Client: The target is an ASCH domain-containing protein from Veillonella: MIRVDNPKEAVAFKKGDLAVISTEDSSVYPRVWKYGMSLYEVERYMEDCYGEFETIMVMSVNNGVARAFLYEQGKGWGMV

The starting minibinder is: QKYLNNGVSDSELIDTFLALAERLLEIFSSPDGKRYELYITYEDEGEEKEEIYEVKTSRPEKLKKALKNAKLMYKINFGIDIDVELIEVN

Here is the predicted structure of the unmutated complex.
């Protein structure tokens, strides 16, 4: 998995993206997230709303391309 | 066309699910864990397909939940049915 070195500058969602977020500790339904939200902001939002978790899955679909990111507690974000 | 696919084919979405699953196996892998087989079953281009993975993990219940949440994410957002089953092997 390719490491994301700067999650504050890595944009999770762009206009027109379909984005979904899931964790192992809660059922997370599809939500329309704020465009321009960074992976760091996603991490902070999930921590604020759901507390402790070990993984976050983020998937976005745009212009015929699927992108996926995984957060691992203690290790940070990677691209799938 | 599934509503949430934005022009991405079902085959590409399924390939991404498999990549996500492999990454989850790496995250939850531990050399001191028990042995499990992960079965992933789906339909692709009209044919039923099955992928089988092996993992040693000390946290099988958390791994099961992460996989089930990924399955739910795919069903709700893409209308894609993917079956996942984690079975302890001796």
């Amino acid at each position: 998995m390719i490491r994301v070195d700067n999650p504050k500058e890595a944009v999770a969602f762009k206009k027109g993206d379909l984005a979904v977020i899931s964790t192992e500790d809660s059922s997370v339904y599809p939500r329309v997230w704020k465009y321009g939200m960074s992976l760091y902001e996603v991490e902070r939002y999930m921590e604020d709303c759901y507390g402790e978790f070990e993984t976050i899955m983020v998937m976005s679909v745009n212009n015929g391309v699927a992108r996926a990111f995984l957060y691992e507690q203690g290790k940070g974000w990677g691209m799938v | 066309q599934k509503y949430l696919n934005n022009g991405v084919s079902d085959s590409e979405l399924i390939d991404t699910f498999l990549a996500l699953a492999e990454r989850l196996l790496e995250i939850f892998s531990s050399p001191d864990g028990k042995r499990y087989e992960l079965y992933i079953t789906y339909e692709d281009e009209g044919e039923e397909k099955e992928e089988i993975y092996e993992v040693k993990t000390s946290r099988p219940e958390k791994l099961k939940k992460a996989l089930k949440n990924a399955k739910l994410m795919y069903k709700i957002n893409f209308g894609i049915d993917i079956d996942v089953e984690l079975i302890e092997v001796n």

Consultant: All structures and binding outcomes here are predictions, not measurements.

Client: Does the binder mutant R23E+A66E+L72V+F78L strengthen binding?

Consultant: No, predicted binding gets much weaker, and no reliable complex emerges. Binder A66 lies against target E24, so a glutamate there may be repelled, though the other replacements could also contribute.

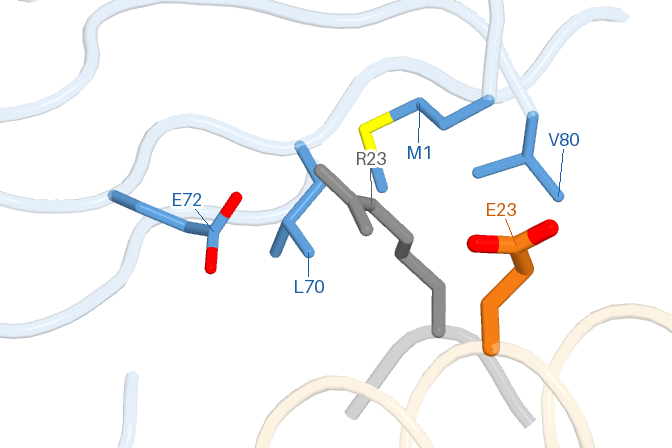
R23E near target M1 and L70, with the old side chain gray, the new one orange and target residues blue. Throughout, dashed lines are the polar contacts of just the one model drawn; a bond that most other predictions lack is treated as absent in the text.

Client: Does A70L lose affinity?

Consultant: No, it gains predicted affinity and becomes the best design so far. Both side chains, on binder helix 2, meet M57 on a target strand; the larger leucine probably fills that hydrophobic space better.

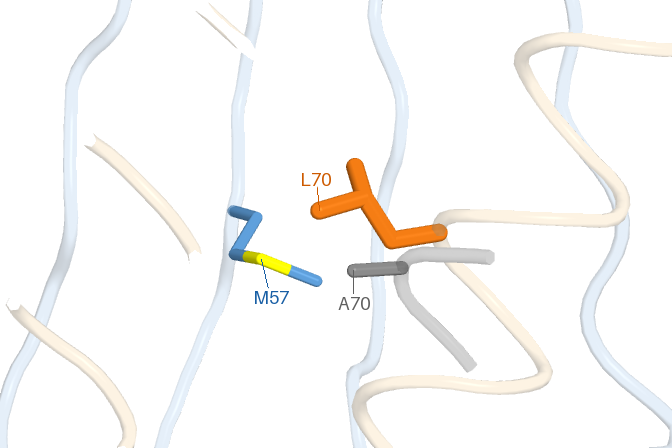
A70L beside target M57.

Client: Is adding L24R favourable?

Consultant: No, it is predicted to be very unfavourable. L24, on binder helix 1, rests on target M57. Arginine leaves no dependable binding arrangement, plausibly because it would bury a charge.

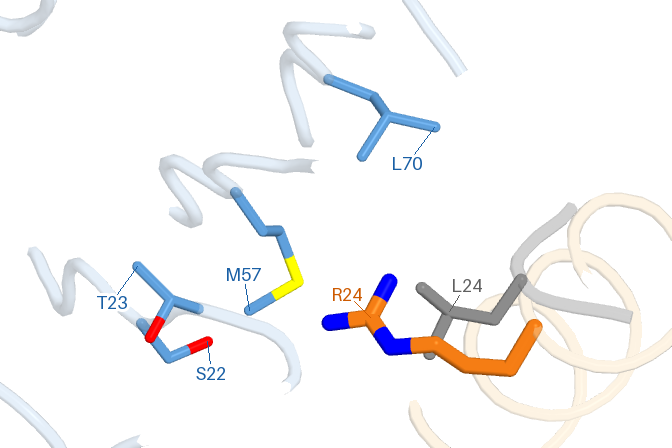
L24R near target M57 and L70.

Client: Is the effect of L13D positive, negative or null?

Consultant: Strongly negative, by prediction. L13 on binder helix 1 only grazes target M59, V61 and A66, yet with aspartate the docking becomes uncertain. Charge may suit neither this nonpolar patch nor the binder's own packing.

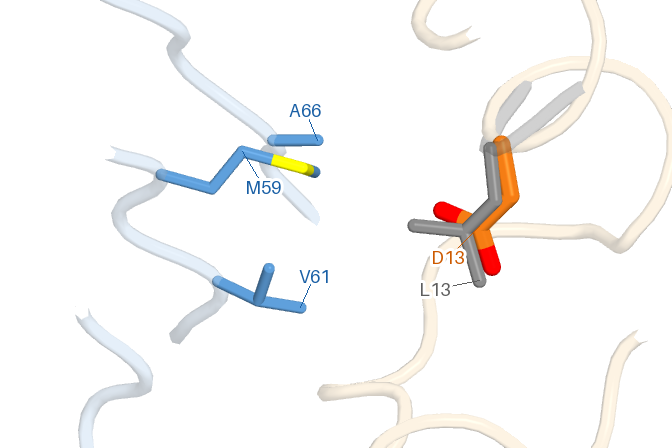
L13D, laid onto the earlier design's pose, near target M59, V61 and A66.

Client: Is L4F+N5V+R23W+L72I a help, a hindrance or neither?

Consultant: A large predicted hindrance. Binder W23 keeps arginine's contact with target M1 and adds target L70 and G78 through V80. However, the binder's early loop loosens: F4 finds no stable partner, and N6 stops packing against target V61. Extra contact in one place guarantees little.

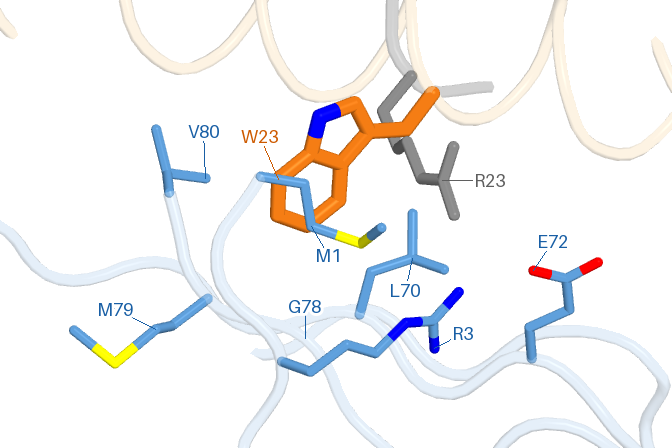
R23W near target M1, L70, M79 and V80.

Client: What does L4M+N6I+K65N do to binding?

Consultant: Decline, as modelled. Binder N6 hydrogen-bonds to the backbone of target V61 and G64; isoleucine keeps only packing against V61. Binder N65 also touches target E24 less than lysine does. Either loss could matter.

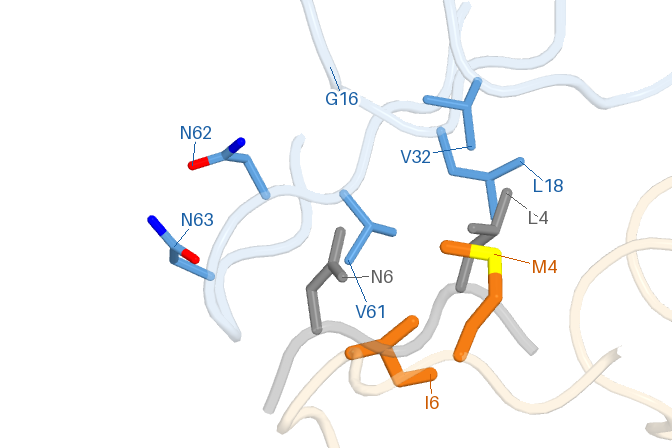
N6I and L4M near target L18, V61 and N62.

Client: Does L20F+I27V+F28Y+A66L strengthen binding?

Consultant: Yes, predicted binding strengthens, and all four join A70L. Binder F20 covers the same target patch as leucine: M57, M59, A68 and V80. Binder Y28, with its added hydroxyl, gains hydrogen bonds to target E54 and T55. Binder L66 settles against target T23, E24, T55 and M57, where alanine scarcely reaches. No single replacement can take the credit.

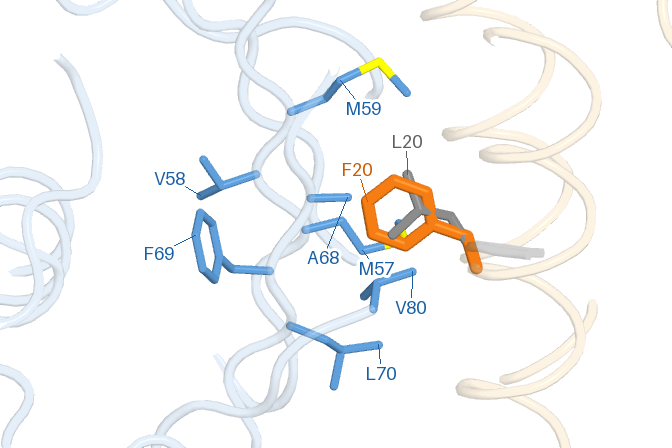
L20F near target M57, M59, A68 and V80.

Client: Does L13F+K65H+L72Y+N77V lose affinity against that design?

Consultant: Yes, predicted affinity falls. Binder position 13 shifts from target M59 to V61, while binder N6 loses its hold on V61, perhaps through crowding. Binder H65 keeps little of lysine's contact with target E24.

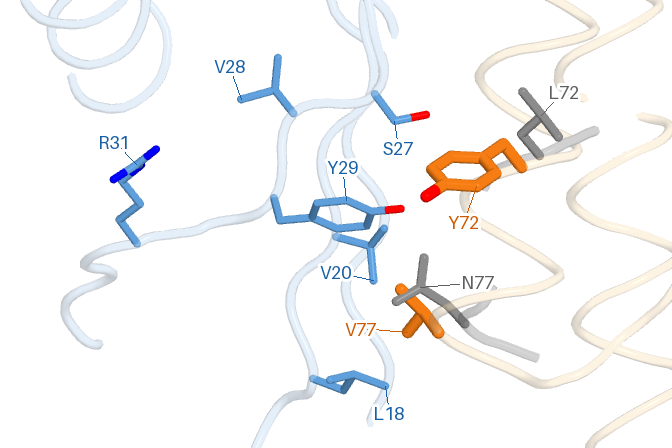
N77V and L72Y near target V20, S27 and Y29.

Client: Is L70K a favourable change?

Consultant: No, it is computed to be highly unfavourable, with no convincing complex. Leucine improves on alanine against target M57, whereas lysine fares poorly, suggesting that the added bulk needs to be nonpolar.

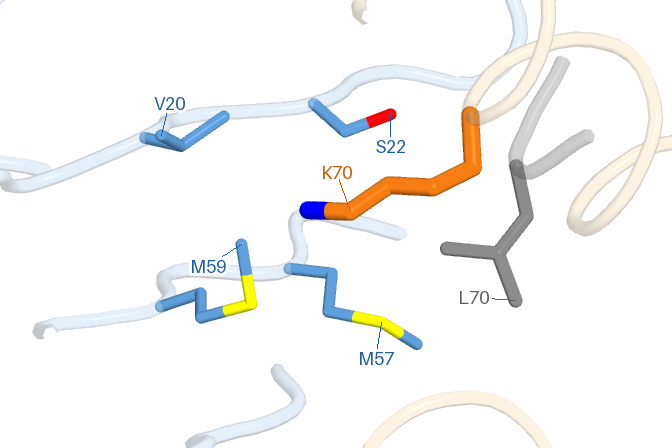
L70K near target V20, M57 and M59.

Client: Is L4I+K62L+N77V positive, negative or null for affinity?

Consultant: Positive in the predictions, making this the best design so far. Binder V77 extends asparagine's contact with target V20 to L18 and P30, a nonpolar patch suited to valine. Binder L62 stays against target E24 but gives up the salt bridge to target E54, and binder I4 only brushes target L18. N77V also appears in an earlier losing mutant, so a group's result does not settle each member's value.

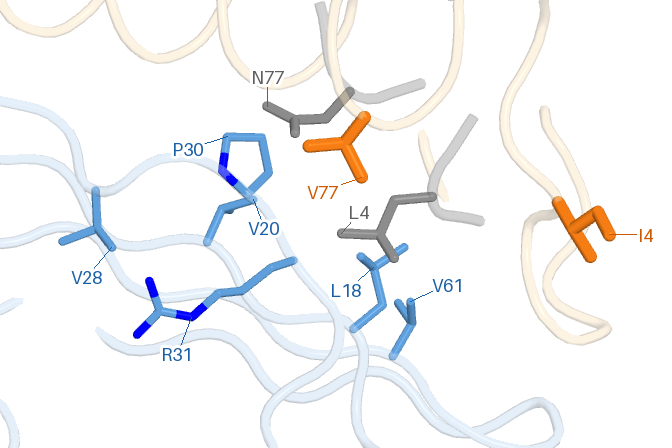
N77V and L4I near target L18, V20 and P30.

Client: What is your verdict on V8I+V27K+Y28Q: help, hindrance or neither?

Consultant: A major hindrance, as modelled. Binder K27 gains a salt bridge to target E54, but Q28 loses tyrosine's hydrogen bond to target T55. The binder shifts, and its E26 and K65 lose bonds to target M1 and D25, respectively.

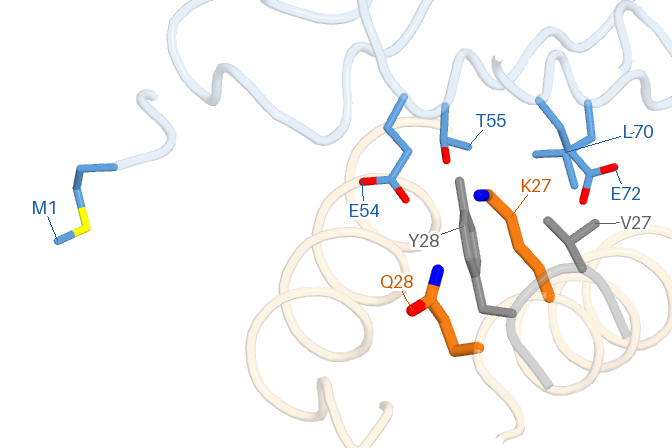
V27K and Y28Q near target E54, T55 and E72.

Client: Describe the consequence of N5L+A19L+F78M.

Consultant: Decline, by prediction. Binder F78 spans target M59 and V61, while methionine reaches only M59. Binder V8 also leaves V61, and the new contact there from binder L5 apparently does not compensate.

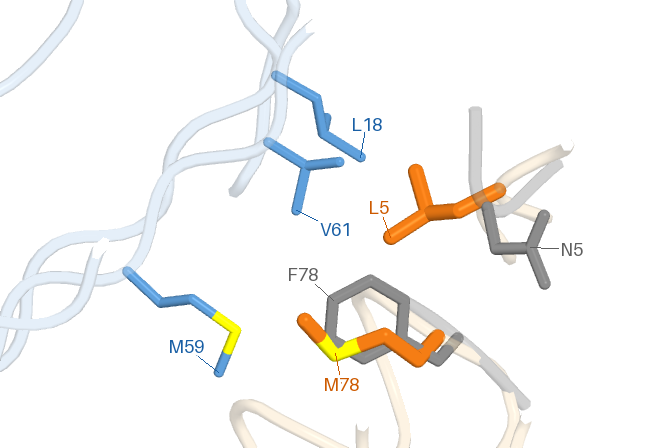
F78M and N5L near target M59 and V61.

Client: Does V8I+V27Q+R59L+N69D strengthen binding?

Consultant: No, expected binding is far weaker, with no trustworthy placement. Leucine cannot keep binder R59's salt bridge to target E54. Binder N69 hydrogen-bonds to the backbone of target T23 and E24; aspartate lacks its amide donor and may be repelled by that acidic loop.

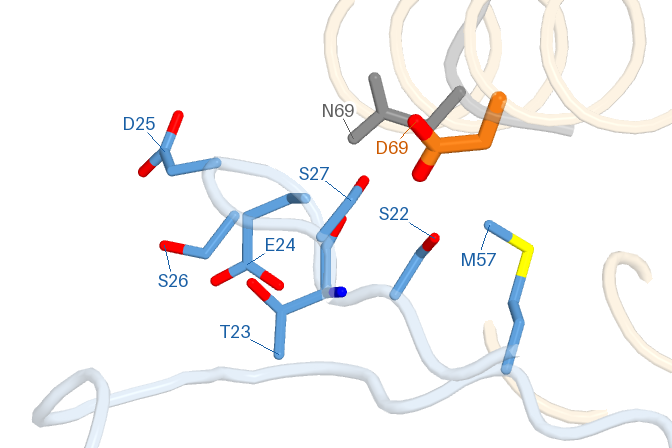
N69D, laid onto the earlier design's pose, near target T23, E24 and D25.

Client: Does E26D+V27A+N69E+L70I lose affinity?

Consultant: Yes, predicted affinity drops sharply, and the complex is uncertain. Shortening binder E26 and V27 may cost their contacts with target M1 and E72, while binder position 69 again brings negative charge toward target E24.

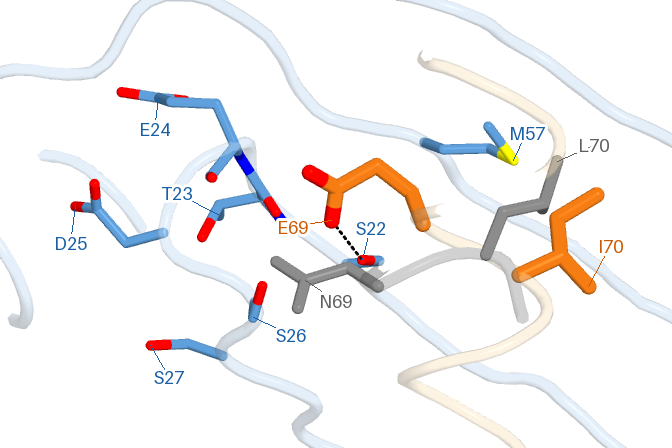
N69E and L70I near target T23, E24 and M57.

Client: Would you call L62K+Y74M+V77N favourable?

Consultant: No, very unfavourable in the predictions. Binder K62 recovers its salt bridge to target E54, but binder M74 retains little of tyrosine's contact with target M59, and binder N77 loses target L18. Hydrophobic coverage seems to outweigh that charge pair.

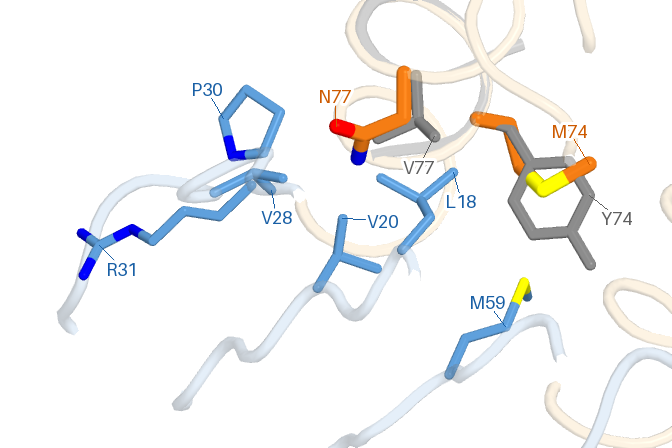
V77N and Y74M near target L18, V20 and M59.

Client: Is F20L+L62K+K65R+L66A positive, negative or null?

Consultant: Strongly negative, as computed. Shrinking binder position 20 loses target M59, and shrinking 66 loses target T55 and M57. Binder R65 touches target D25 without lysine's salt bridge. Thinner packing over the strands is a likely contributor.

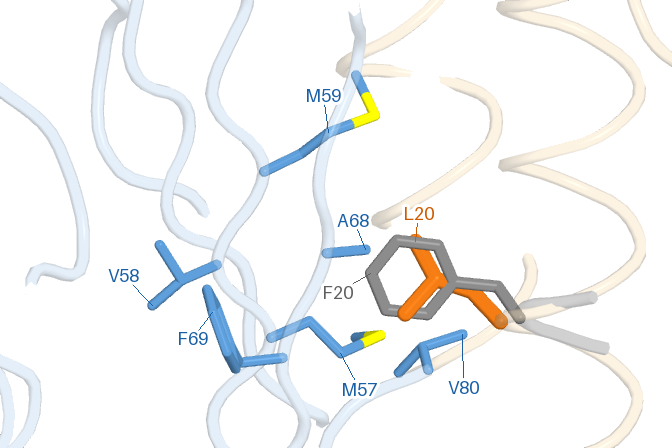
F20L near target M57, M59 and A68.

Client: Does A19P help, hinder or do neither?

Consultant: It is predicted to hinder greatly. Binder A19 merely skims target V80, so losing that contact explains little. Proline probably distorts helix 1, which would fit the contacts lost elsewhere with target M1, V61 and G64.

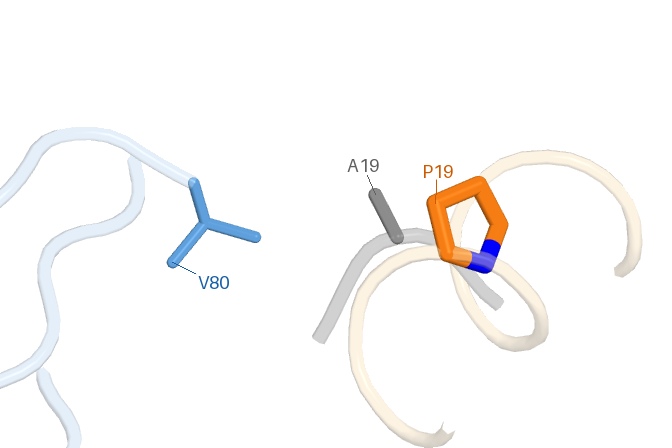
A19P near target V80.

Client: What verdict describes binding after N6R+A19G+R23M+V77I?

Consultant: Decline, predicted to be steep. Binder R6 loses asparagine's backbone hydrogen bonds to target N63 and G64, and binder I77 loses target P30. Glycine may also destabilize helix 1. Binder M23 adds target L70, apparently too little to compensate.

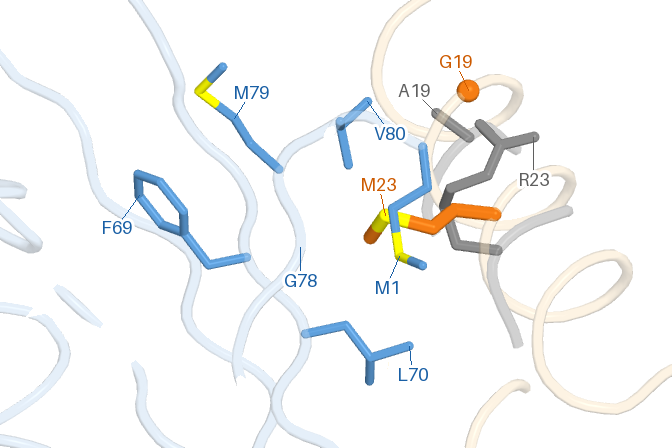
R23M and A19G near target M1, L70 and V80.

Client: Which design is best overall?

Consultant: The one carrying L4I+L20F+I27V+F28Y+K62L+A66L+A70L+N77V, predicted to bind far better than the start, with a confidently modelled interface: QKYINNGVSDSELIDTFLAFAERLLEVYSSPDGKRYELYITYEDEGEEKEEIYEVKTSRPELLKKLLKNLKLMYKIVFGIDIDVELIEVN

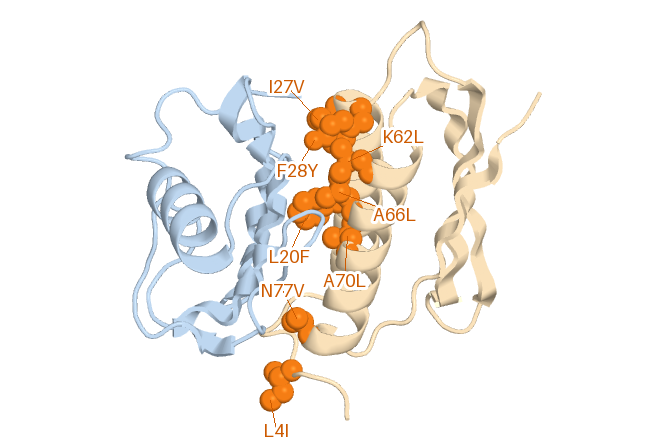
The whole complex, with the target pale blue, the binder pale orange and side chains that differ from the start as orange spheres.

Client: What does this target want from a binder?

Consultant: The predictions favor hydrophobic cover over its strands: binder F20, L66 and L70 on target M57; binder F20, Y74 and F78 on target M59; and binder V77 on target L18 and V20. Only leucine at 70 is isolated as a gain; the other gains come in groups.

Around that core, they favor polar partners: binder N6 and N69 bonding to target loop backbones, binder Y28 to target T55, and binder R59 and K65 pairing with target E54 and D25, respectively.

They argue against charge at binder positions 13, 24 and 70, and proline at 19. Less certainly, since the evidence comes from combined replacements, they disfavor acidic side chains facing target E24, shrinking the large hydrophobic residues, and disturbing the binder's N6 loop.